# Fitting a helical minibinder to a cupin domain

A phenylalanine sits among prolines in one loop of our target, a cupin type-2 domain-containing protein, and offers a binder an aromatic ring to lean on. We approach it with a 93-residue helical minibinder. All structures and binding outcomes here are computational estimates, and none has been measured.

The target: MAEHDKPVVTRKGEEAQNTGQSGGAVRVSGVSVQHTPATKIWFGKVFNEPGYRSLPHHHGEAETGGYVFTGKARIYFGENFSEYIDMSEGDFVFVPPFMPHVEANMSTTEELIWLTTRTPENIVVNLPEVEDSTLTGYVRVGTHVEAH

The starting binder: MLRELADEIERAVESGDVERARRLVERARALLPGVGDYKVKTRLMAFLFYASRALFYLERGDRELARRFIAYMEEMYEILREAIEEYRRRARR

Here is the predicted structure of the unmutated complex.
């Protein structure tokens, strides 16, 4: 009841970190069902250090809207991650439900920051058995973990 | 129709029949251009991703991983089936 009486602010630096993660793509929640009164949306920041990439993953039934706040990004997709699309600061991307992909920071010197929303929640399903050795030249962080 | 194709892919992978598995996966992939419905299309693409990975590991001789990706394919099939059923309900007017 009181939770819906007024707007709720998550202050910069107070974003929640206990959310789905995928390797070198570190997510923090600004708006989420765990952190705010929201019931249908997740909105957060995603950080990739210079040269870092995520592990192969998808977002289940969640639809993803991404915005490159700063930096230069690439999303690999398709069989063997042979396809990709590049984005730069100011670009928006839509990632469909269930699509396996890897996001990567194309810069070796600058951080990549995404502003990202997912509905209904930040669902992250890592795919540890998917071969990703063809994605060379990046820092691959992470283990074969049940990081749901 | 798709249930039968998924069954045949699984049987081909389980029996180690690389050539048959390849042909079946290509047959499944050929269904994609004819799919206009957003939910069906996105889920069919994911189904194909897992089927292709099963074939990939079968071709490398990794029967265990090939079976794991068949399991992923089967899980995705159930989600895809629900999307197809939903589409059919919308089209039944």
């Amino acid at each position: 009841m009181a939770e819906h009486d007024k707007p709720v602010v998550t202050r910069k630096g107070e974003e929640a970190q206990n959310t789905g993660q995928s390797g070198g793509a570190v997510r923090v929640s600004g708006v989420s069902v765990q952190h705010t009164p929201a019931t249908k949306i997740w909105f957060g920041k995603v950080f990739n250090e210079p040269g870092y990439r995520s592990l192969p993953h998808h977002h289940g039934e969640a639809e993803t809207g991404g915005y490159v706040f700063t930096g230069k990004a690439r999303i690999y997709f398709g069989e063997n991650f042979s396809e990709y699309i590049d984005m730069s600061e100011g670009d928006f991307v839509f990632v469909p439900p269930f699509m396996p992909h890897v996001e990567a920071n194309m810069s070796t010197t600058e951080e990549l920051i995404w502003l990202t929303t997912r509905t209904p929640e930040n669902i992250v399903v890592n795919l540890p058995e998917v071969e990703d050795s063809t994605l060379t030249g990046y820092v691959r962080v992470g283990t074969h973990v049940e990081a749901h | 129709m798709l249930r039968e194709l998924a069954d045949e892919i699984e049987r081909a992978v389980e029996s180690g029949d690389v050539e048959r598995a390849r042909r079946l996966v290509e047959r499944a992939r050929a269904l994609l251009p004819g799919v206009g419905d957003y939910k069906v299309k996105t889920r069919l693409m994911a189904f194909l991703f897992y089927a292709s990975r099963a074939l990939f590991y079968l071709e490398r001789g990794d029967r265990e991983l090939a079976r794991r990706f068949i399991a992923y394919m089967e899980e995705m099939y159930e989600i895809l089936r629900e999307a197809i059923e939903e589409y059919r309900r919308r089209a039944r007017r």

The binder faces the target mainly with its third and fourth helices. Each mutant is made from, and compared with, the best design so far, which we call the parent. Substitutions are always in the binder.

## M76L

M76, on the binder's fourth helix, rests against that loop phenylalanine, the target's F98. Would the M76L mutant be predicted to bind less well than the parent?

Yes, less well, so methionine stays. Leucine still reaches F98, but the binder's R53 and F56 lose the target's E131, and its F49 moves from E79 to F81. Perhaps the branched side chain seats the helix differently from flexible methionine.

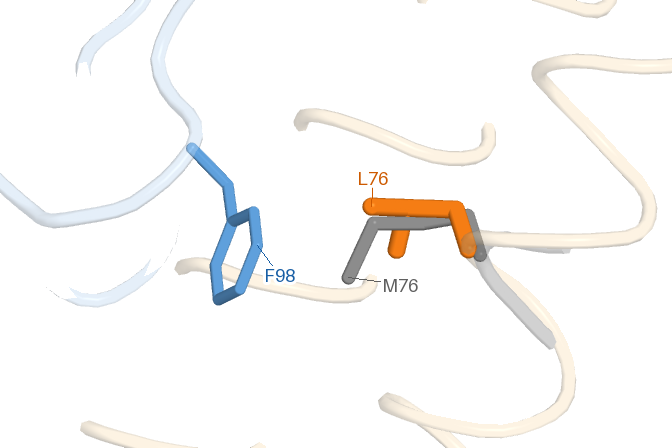
M76L beside the target's F98, with the old side chain in gray, the new one in orange and target residues in blue. Only one of the repeated predictions is pictured each time, with dashes for its possible hydrogen bonds; the text counts only contacts that most of the models share.

## R53L

R53, on the third helix, hydrogen-bonds to the backbone of the target's E131. Is the predicted effect of R53L on affinity positive, negative or null?

About null, and the parent stands. Leucine only grazes the target's N80 and V130. Other contacts are exchanged: the binder's Y50, for example, gives up its hydrogen bond to H58 and settles against L127. The gains and losses may simply cancel.

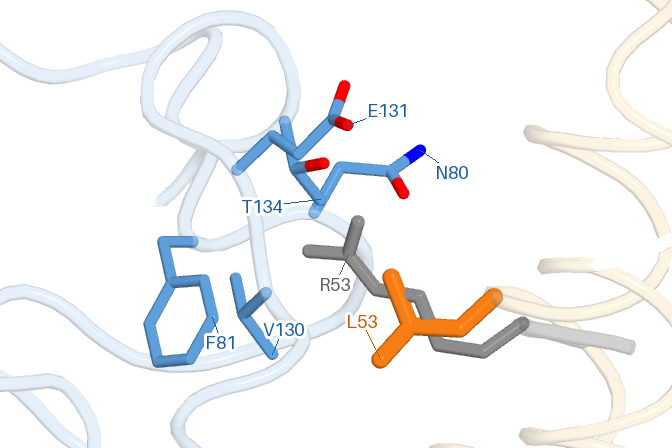
R53L with the target's N80, F81, V130 and E131.

## L48P + Y72Q

L48, on the third helix, just brushes the target's E79, while Y72, on the fourth, hydrogen-bonds to E129. Does L48P + Y72Q make a better or a worse binder in the model?

A far worse one, with no reliable placement on the target, and we discard it. Proline lacks the backbone NH that a helix needs, so it is a natural suspect, but the loss of the tyrosine ring could matter too.

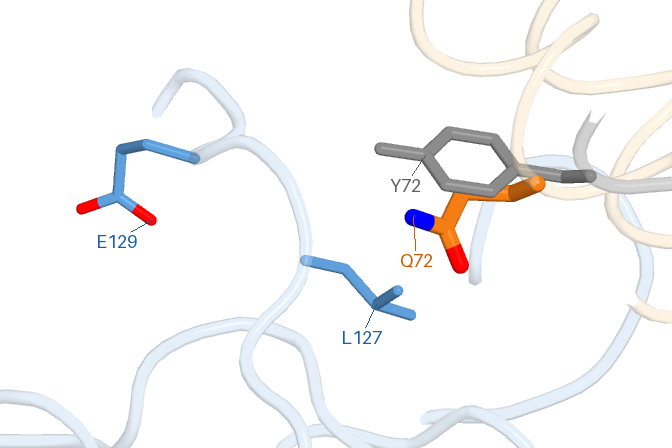
Y72Q with the target's L127 and E129.

## Y38F + F69Y

Y38, on the third helix, hydrogen-bonds to the target's E63 and lies against F94. F69, on the fourth, contacts E129 and V130. Is there any predicted binding penalty from Y38F + F69Y?

None; it is a gain, and this mutant becomes the parent. F38 lies against the target's F94 and P97, and Y69 against P128. The binder's R53 switches from E131 to N80, its Y50 gains L127, and its F49 trades E79 and V130 for F81. Aromatic rings pack well on proline, which may help, though we cannot divide the credit between the substitutions.

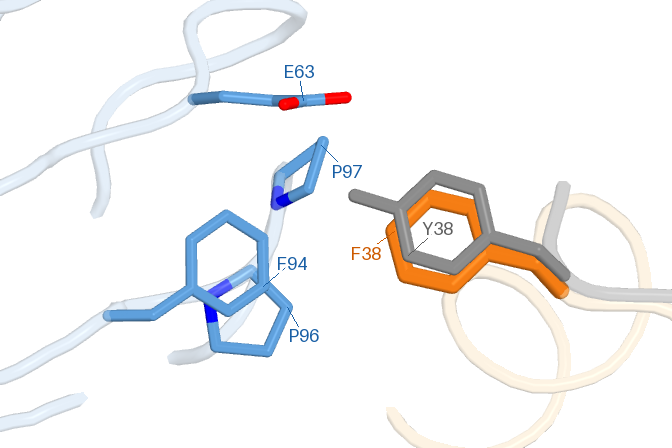
Y38F with the target's E63, F94, P96 and P97.

## R53Q

The binder's R53 now hydrogen-bonds to the target's N80. Should we class the computed affinity after R53Q as increased, decreased or unchanged?

Increased, and we carry R53Q forward. Glutamine packs against N80 and hydrogen-bonds to both its side chain and its backbone, while the binder's F49 regains E79. An amide can both donate and accept hydrogen bonds, and this one seems to lie at a suitable distance from the loop.

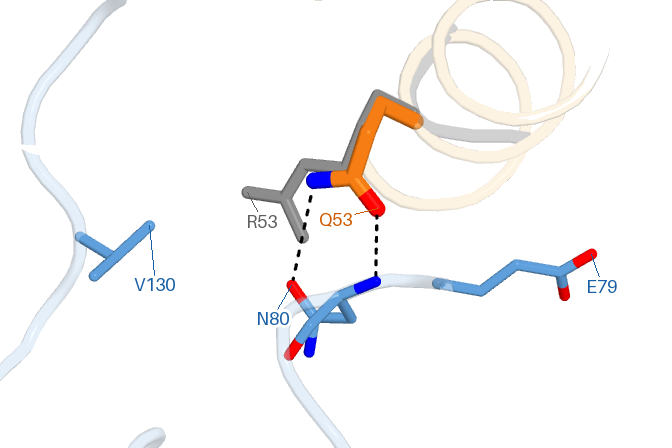
R53Q with the target's E79, N80 and V130.

## Y57F + L65I

Y57, on the third helix, makes only glancing contact with the target's V130, and L65, on the fourth, rests on P128. Would Y57F + L65I be expected to bind less well than the parent?

Yes, and we keep neither substitution. Neither new residue holds a steady contact with the target. Isoleucine branches closer to the backbone than leucine and may miss P128, although the lost tyrosine hydroxyl could also contribute.

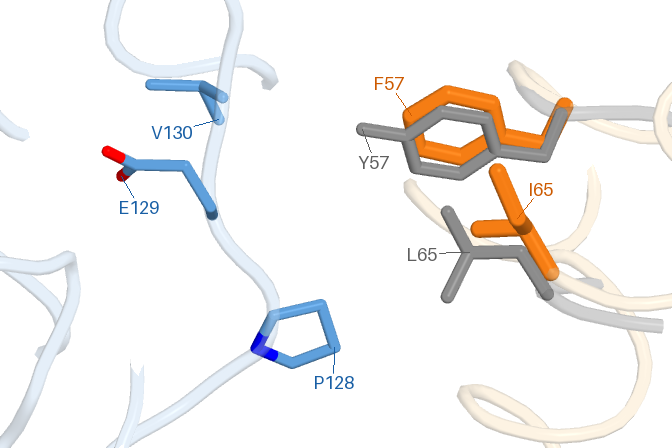
Y57F + L65I with the target's P128, E129 and V130.

## R43L + F49R

Both positions are on the third helix, where R43 lies against the target's F98 and F49 nestles among G78, E79, F81 and P100. Is the modelled effect of R43L + F49R positive, negative or null?

Strongly negative: no convincing complex emerges, and the parent stays. Putting a charge into the largely nonpolar site of the binder's F49 is probably costly, but R43L changes the contact with the target's F98 at the same time.

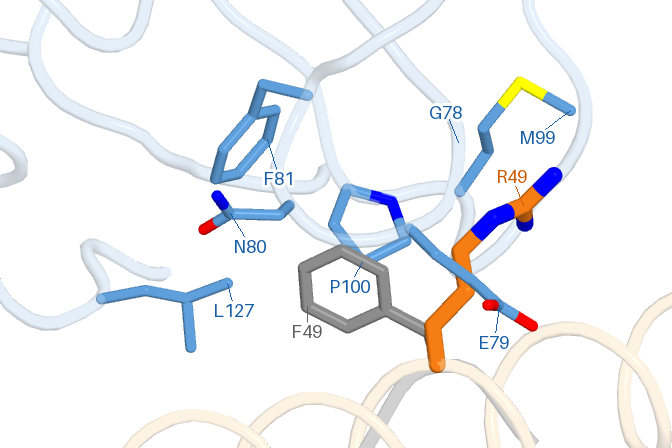
F49R overlaid on the parent's pose, with the target's G78, E79, F81 and P100.

## R43Y

Now the binder's R43, which contacts the target's F98, changes alone. Does R43Y give a better or a worse predicted binder?

A much worse one, without a dependable pose, so arginine remains. Tyrosine might seem a good partner for phenylalanine, but its rigid ring may not fit where arginine's flexible chain does. The positive charge may also suit the target's nearby E61, though no salt bridge appears in the parent.

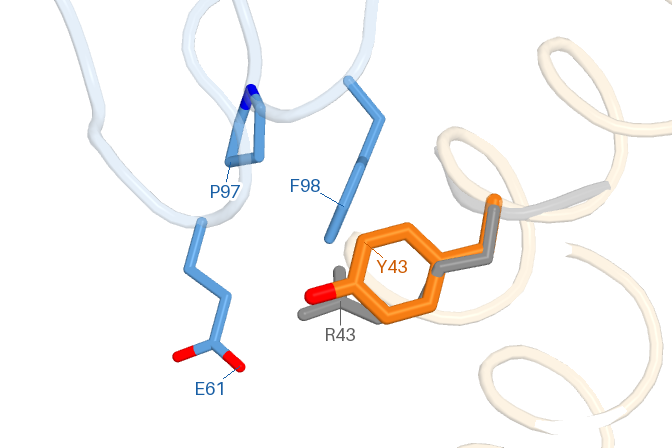
R43Y overlaid on the parent's pose, with the target's E61, P97 and F98.

## Q53N

The binder's Q53 hydrogen-bonds to the side chain and backbone of the target's N80. Do we expect any binding penalty from Q53N?

Yes, a large one. The model no longer places the binder with confidence, and we retain glutamine. Asparagine is one carbon shorter and may fall short of N80. Yet leucine, which has no amide, is tolerated here in the starting design, so lost hydrogen bonds cannot be the whole account. Asparagine's weak preference for helices may add to the cost.

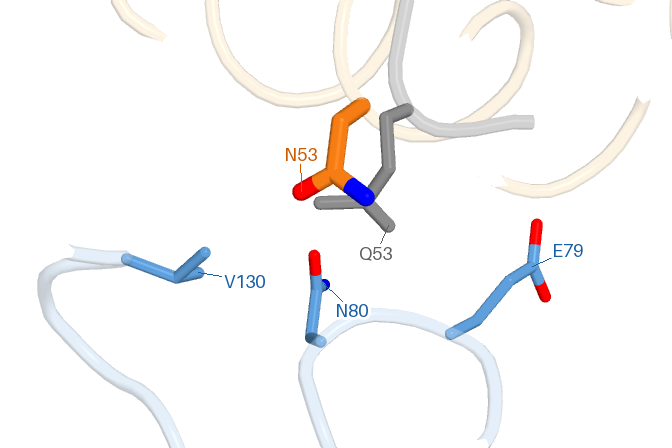
Q53N with the target's E79, N80 and V130.

## F38Y + S52A

F38 lies against the target's F94 and P97. S52, also on the third helix, touches E79 and hydrogen-bonds to it. Is predicted binding increased, decreased or unchanged by F38Y + S52A?

Increased, and this is our new parent. Y38 recovers its hydrogen bond to the target's E63 and keeps P97, while A52 touches E79 without a hydrogen bond. The restored hydroxyl may help, as may alanine's liking for helices. Notice that position 38 has now changed in both directions within improved mutants, each time with a companion, so its own contribution remains unsettled.

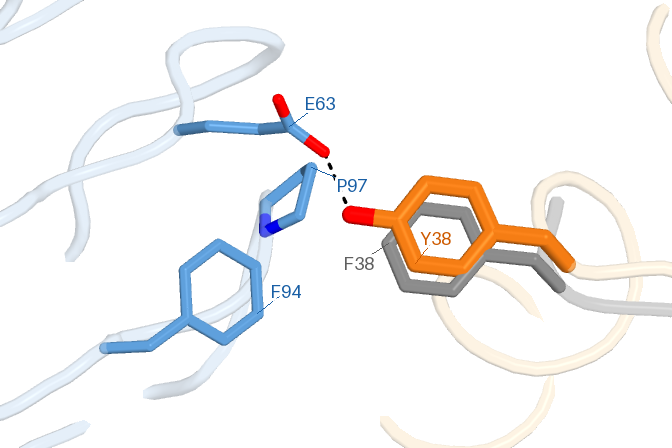
F38Y with the target's E63, F94 and P97.

## F49M + Y72W

F49 sits among the target's G78, E79, F81 and P100, and Y72 now rests on L127 and P128. Would F49M + Y72W bind less well than the parent, according to the prediction?

Yes, far less well, and we set it aside. The binder adopts a different pose, with M49 against the target's G20 and I123, and W72 against Q17 and N18. Both replacements are hydrophobic, which suggests that the original site also demands a particular shape at one or both positions.

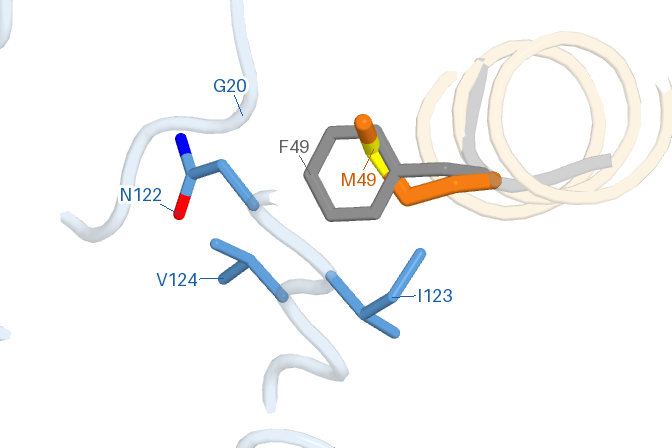
F49M with the target's G20, N122, I123 and V124, the parent overlaid on the mutant's pose.

## A52I + Y69G

A52 touches the target's E79, and Y69 lies on P128. Is the computed effect of A52I + Y69G on affinity positive, negative or null?

Negative by a wide margin, leaving the parent in place. I52 still touches E79, but G69 makes no lasting contact. The binder's F49 loses E79, and its Q53 loses both its packing on N80 and its bond to that backbone. Isoleucine may push the loop away, while glycine removes a ring and tends to loosen a helix.

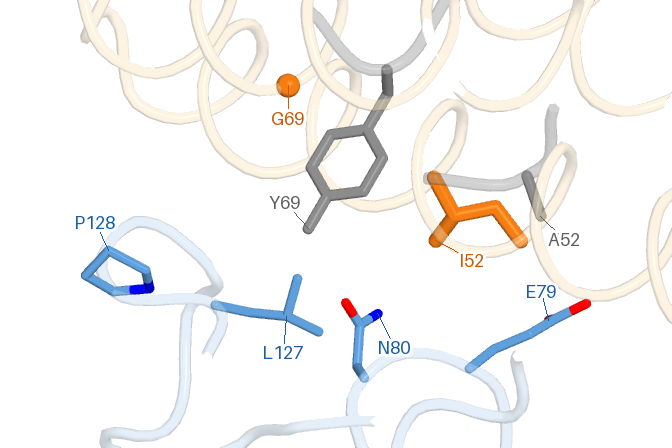
A52I + Y69G with the target's E79, N80, L127 and P128.

## Y38L + F49S

Y38 engages the target's E63 and P97, and F49 occupies its site beside F81 and P100. Does Y38L + F49S yield a better or a worse binder in the calculation?

A far worse one, which we drop. The pose changes, taking L38 to the target's T39 and K40, and S49 to I123. With two rings gone from the third helix, there is probably too little left to hold the original register.

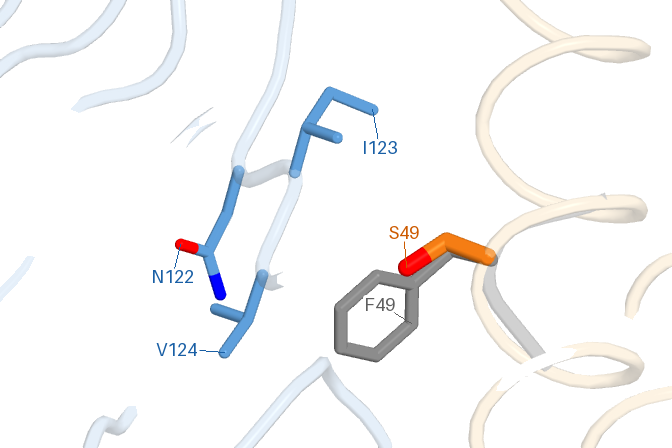
F49S with the target's N122, I123 and V124, the parent overlaid on the mutant's pose.

## Y38D + L65E

Y38 bonds to the target's E63 and rests on P97, while L65 rests on P128. Is any binding penalty predicted for Y38D + L65E?

Yes, a heavy one, and the parent is retained. The binder shifts: D38 has no stable partner, E65 scarcely reaches the target's P128, and Y50 loses its hydrogen bond to H58. Both substitutions replace packing surface with negative charge, which the target's E63 and E129 would plausibly repel.

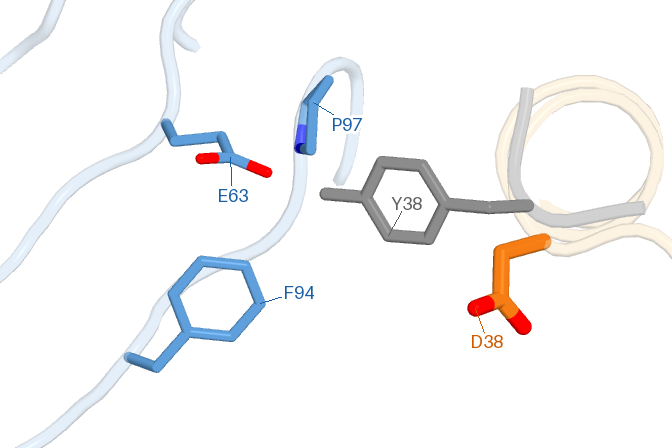
Y38D with the target's E63, F94 and P97.

## R29K + A52D

R29, on the second helix, forms a salt bridge with the target's E79, which A52 also touches. Is modelled affinity increased, decreased or unchanged by R29K + A52D?

Sharply decreased, with no trustworthy pose, so neither substitution is kept. Aspartate would put a negative charge directly beside E79, the likelier problem. Lysine preserves the positive charge but has less reach than arginine, and we cannot rule out a cost there.

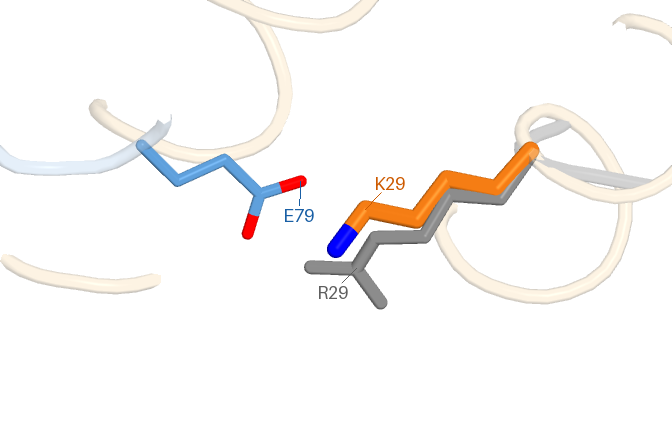
R29K overlaid on the parent's pose, with the target's E79.

## What the target wants

The best design is the F38Y + S52A mutant, which differs from the start by S52A + R53Q + F69Y. It is predicted to bind far better than the starting binder, with a confidently modelled interface.

Its sequence: MLRELADEIERAVESGDVERARRLVERARALLPGVGDYKVKTRLMAFLFYAAQALFYLERGDRELARRYIAYMEEMYEILREAIEEYRRRARR

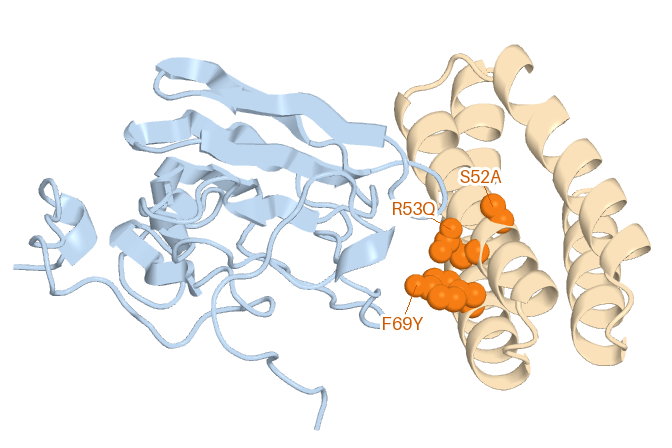
The whole final complex, with the target in pale blue, the binder in pale orange and side chains that differ from the start as orange spheres.

The predictions favor a binder that covers the target's F98 with R43, A46, M76 and I79, keeping the flexible arginine and methionine. At the loop around the target's E79, they favor phenylalanine at binder position 49, a small residue at 52, glutamine at 53 to pair with N80, and arginine at 29 for the salt bridge.

On either side, they favor rings against prolines: an aromatic residue at binder position 38 by the target's P97, and Y69 and Y72, together with L65, by P128. The binder's Y50 adds a hydrogen bond to H58 and packing on L127.

The predictions disfavor tyrosine at binder position 43, asparagine at 53 and leucine at 76. Less certainly, because the evidence comes from paired substitutions, they argue against replacing F49, adding bulk at 52, putting proline or glycine into the contact helices, and placing acidic side chains near this target's glutamates.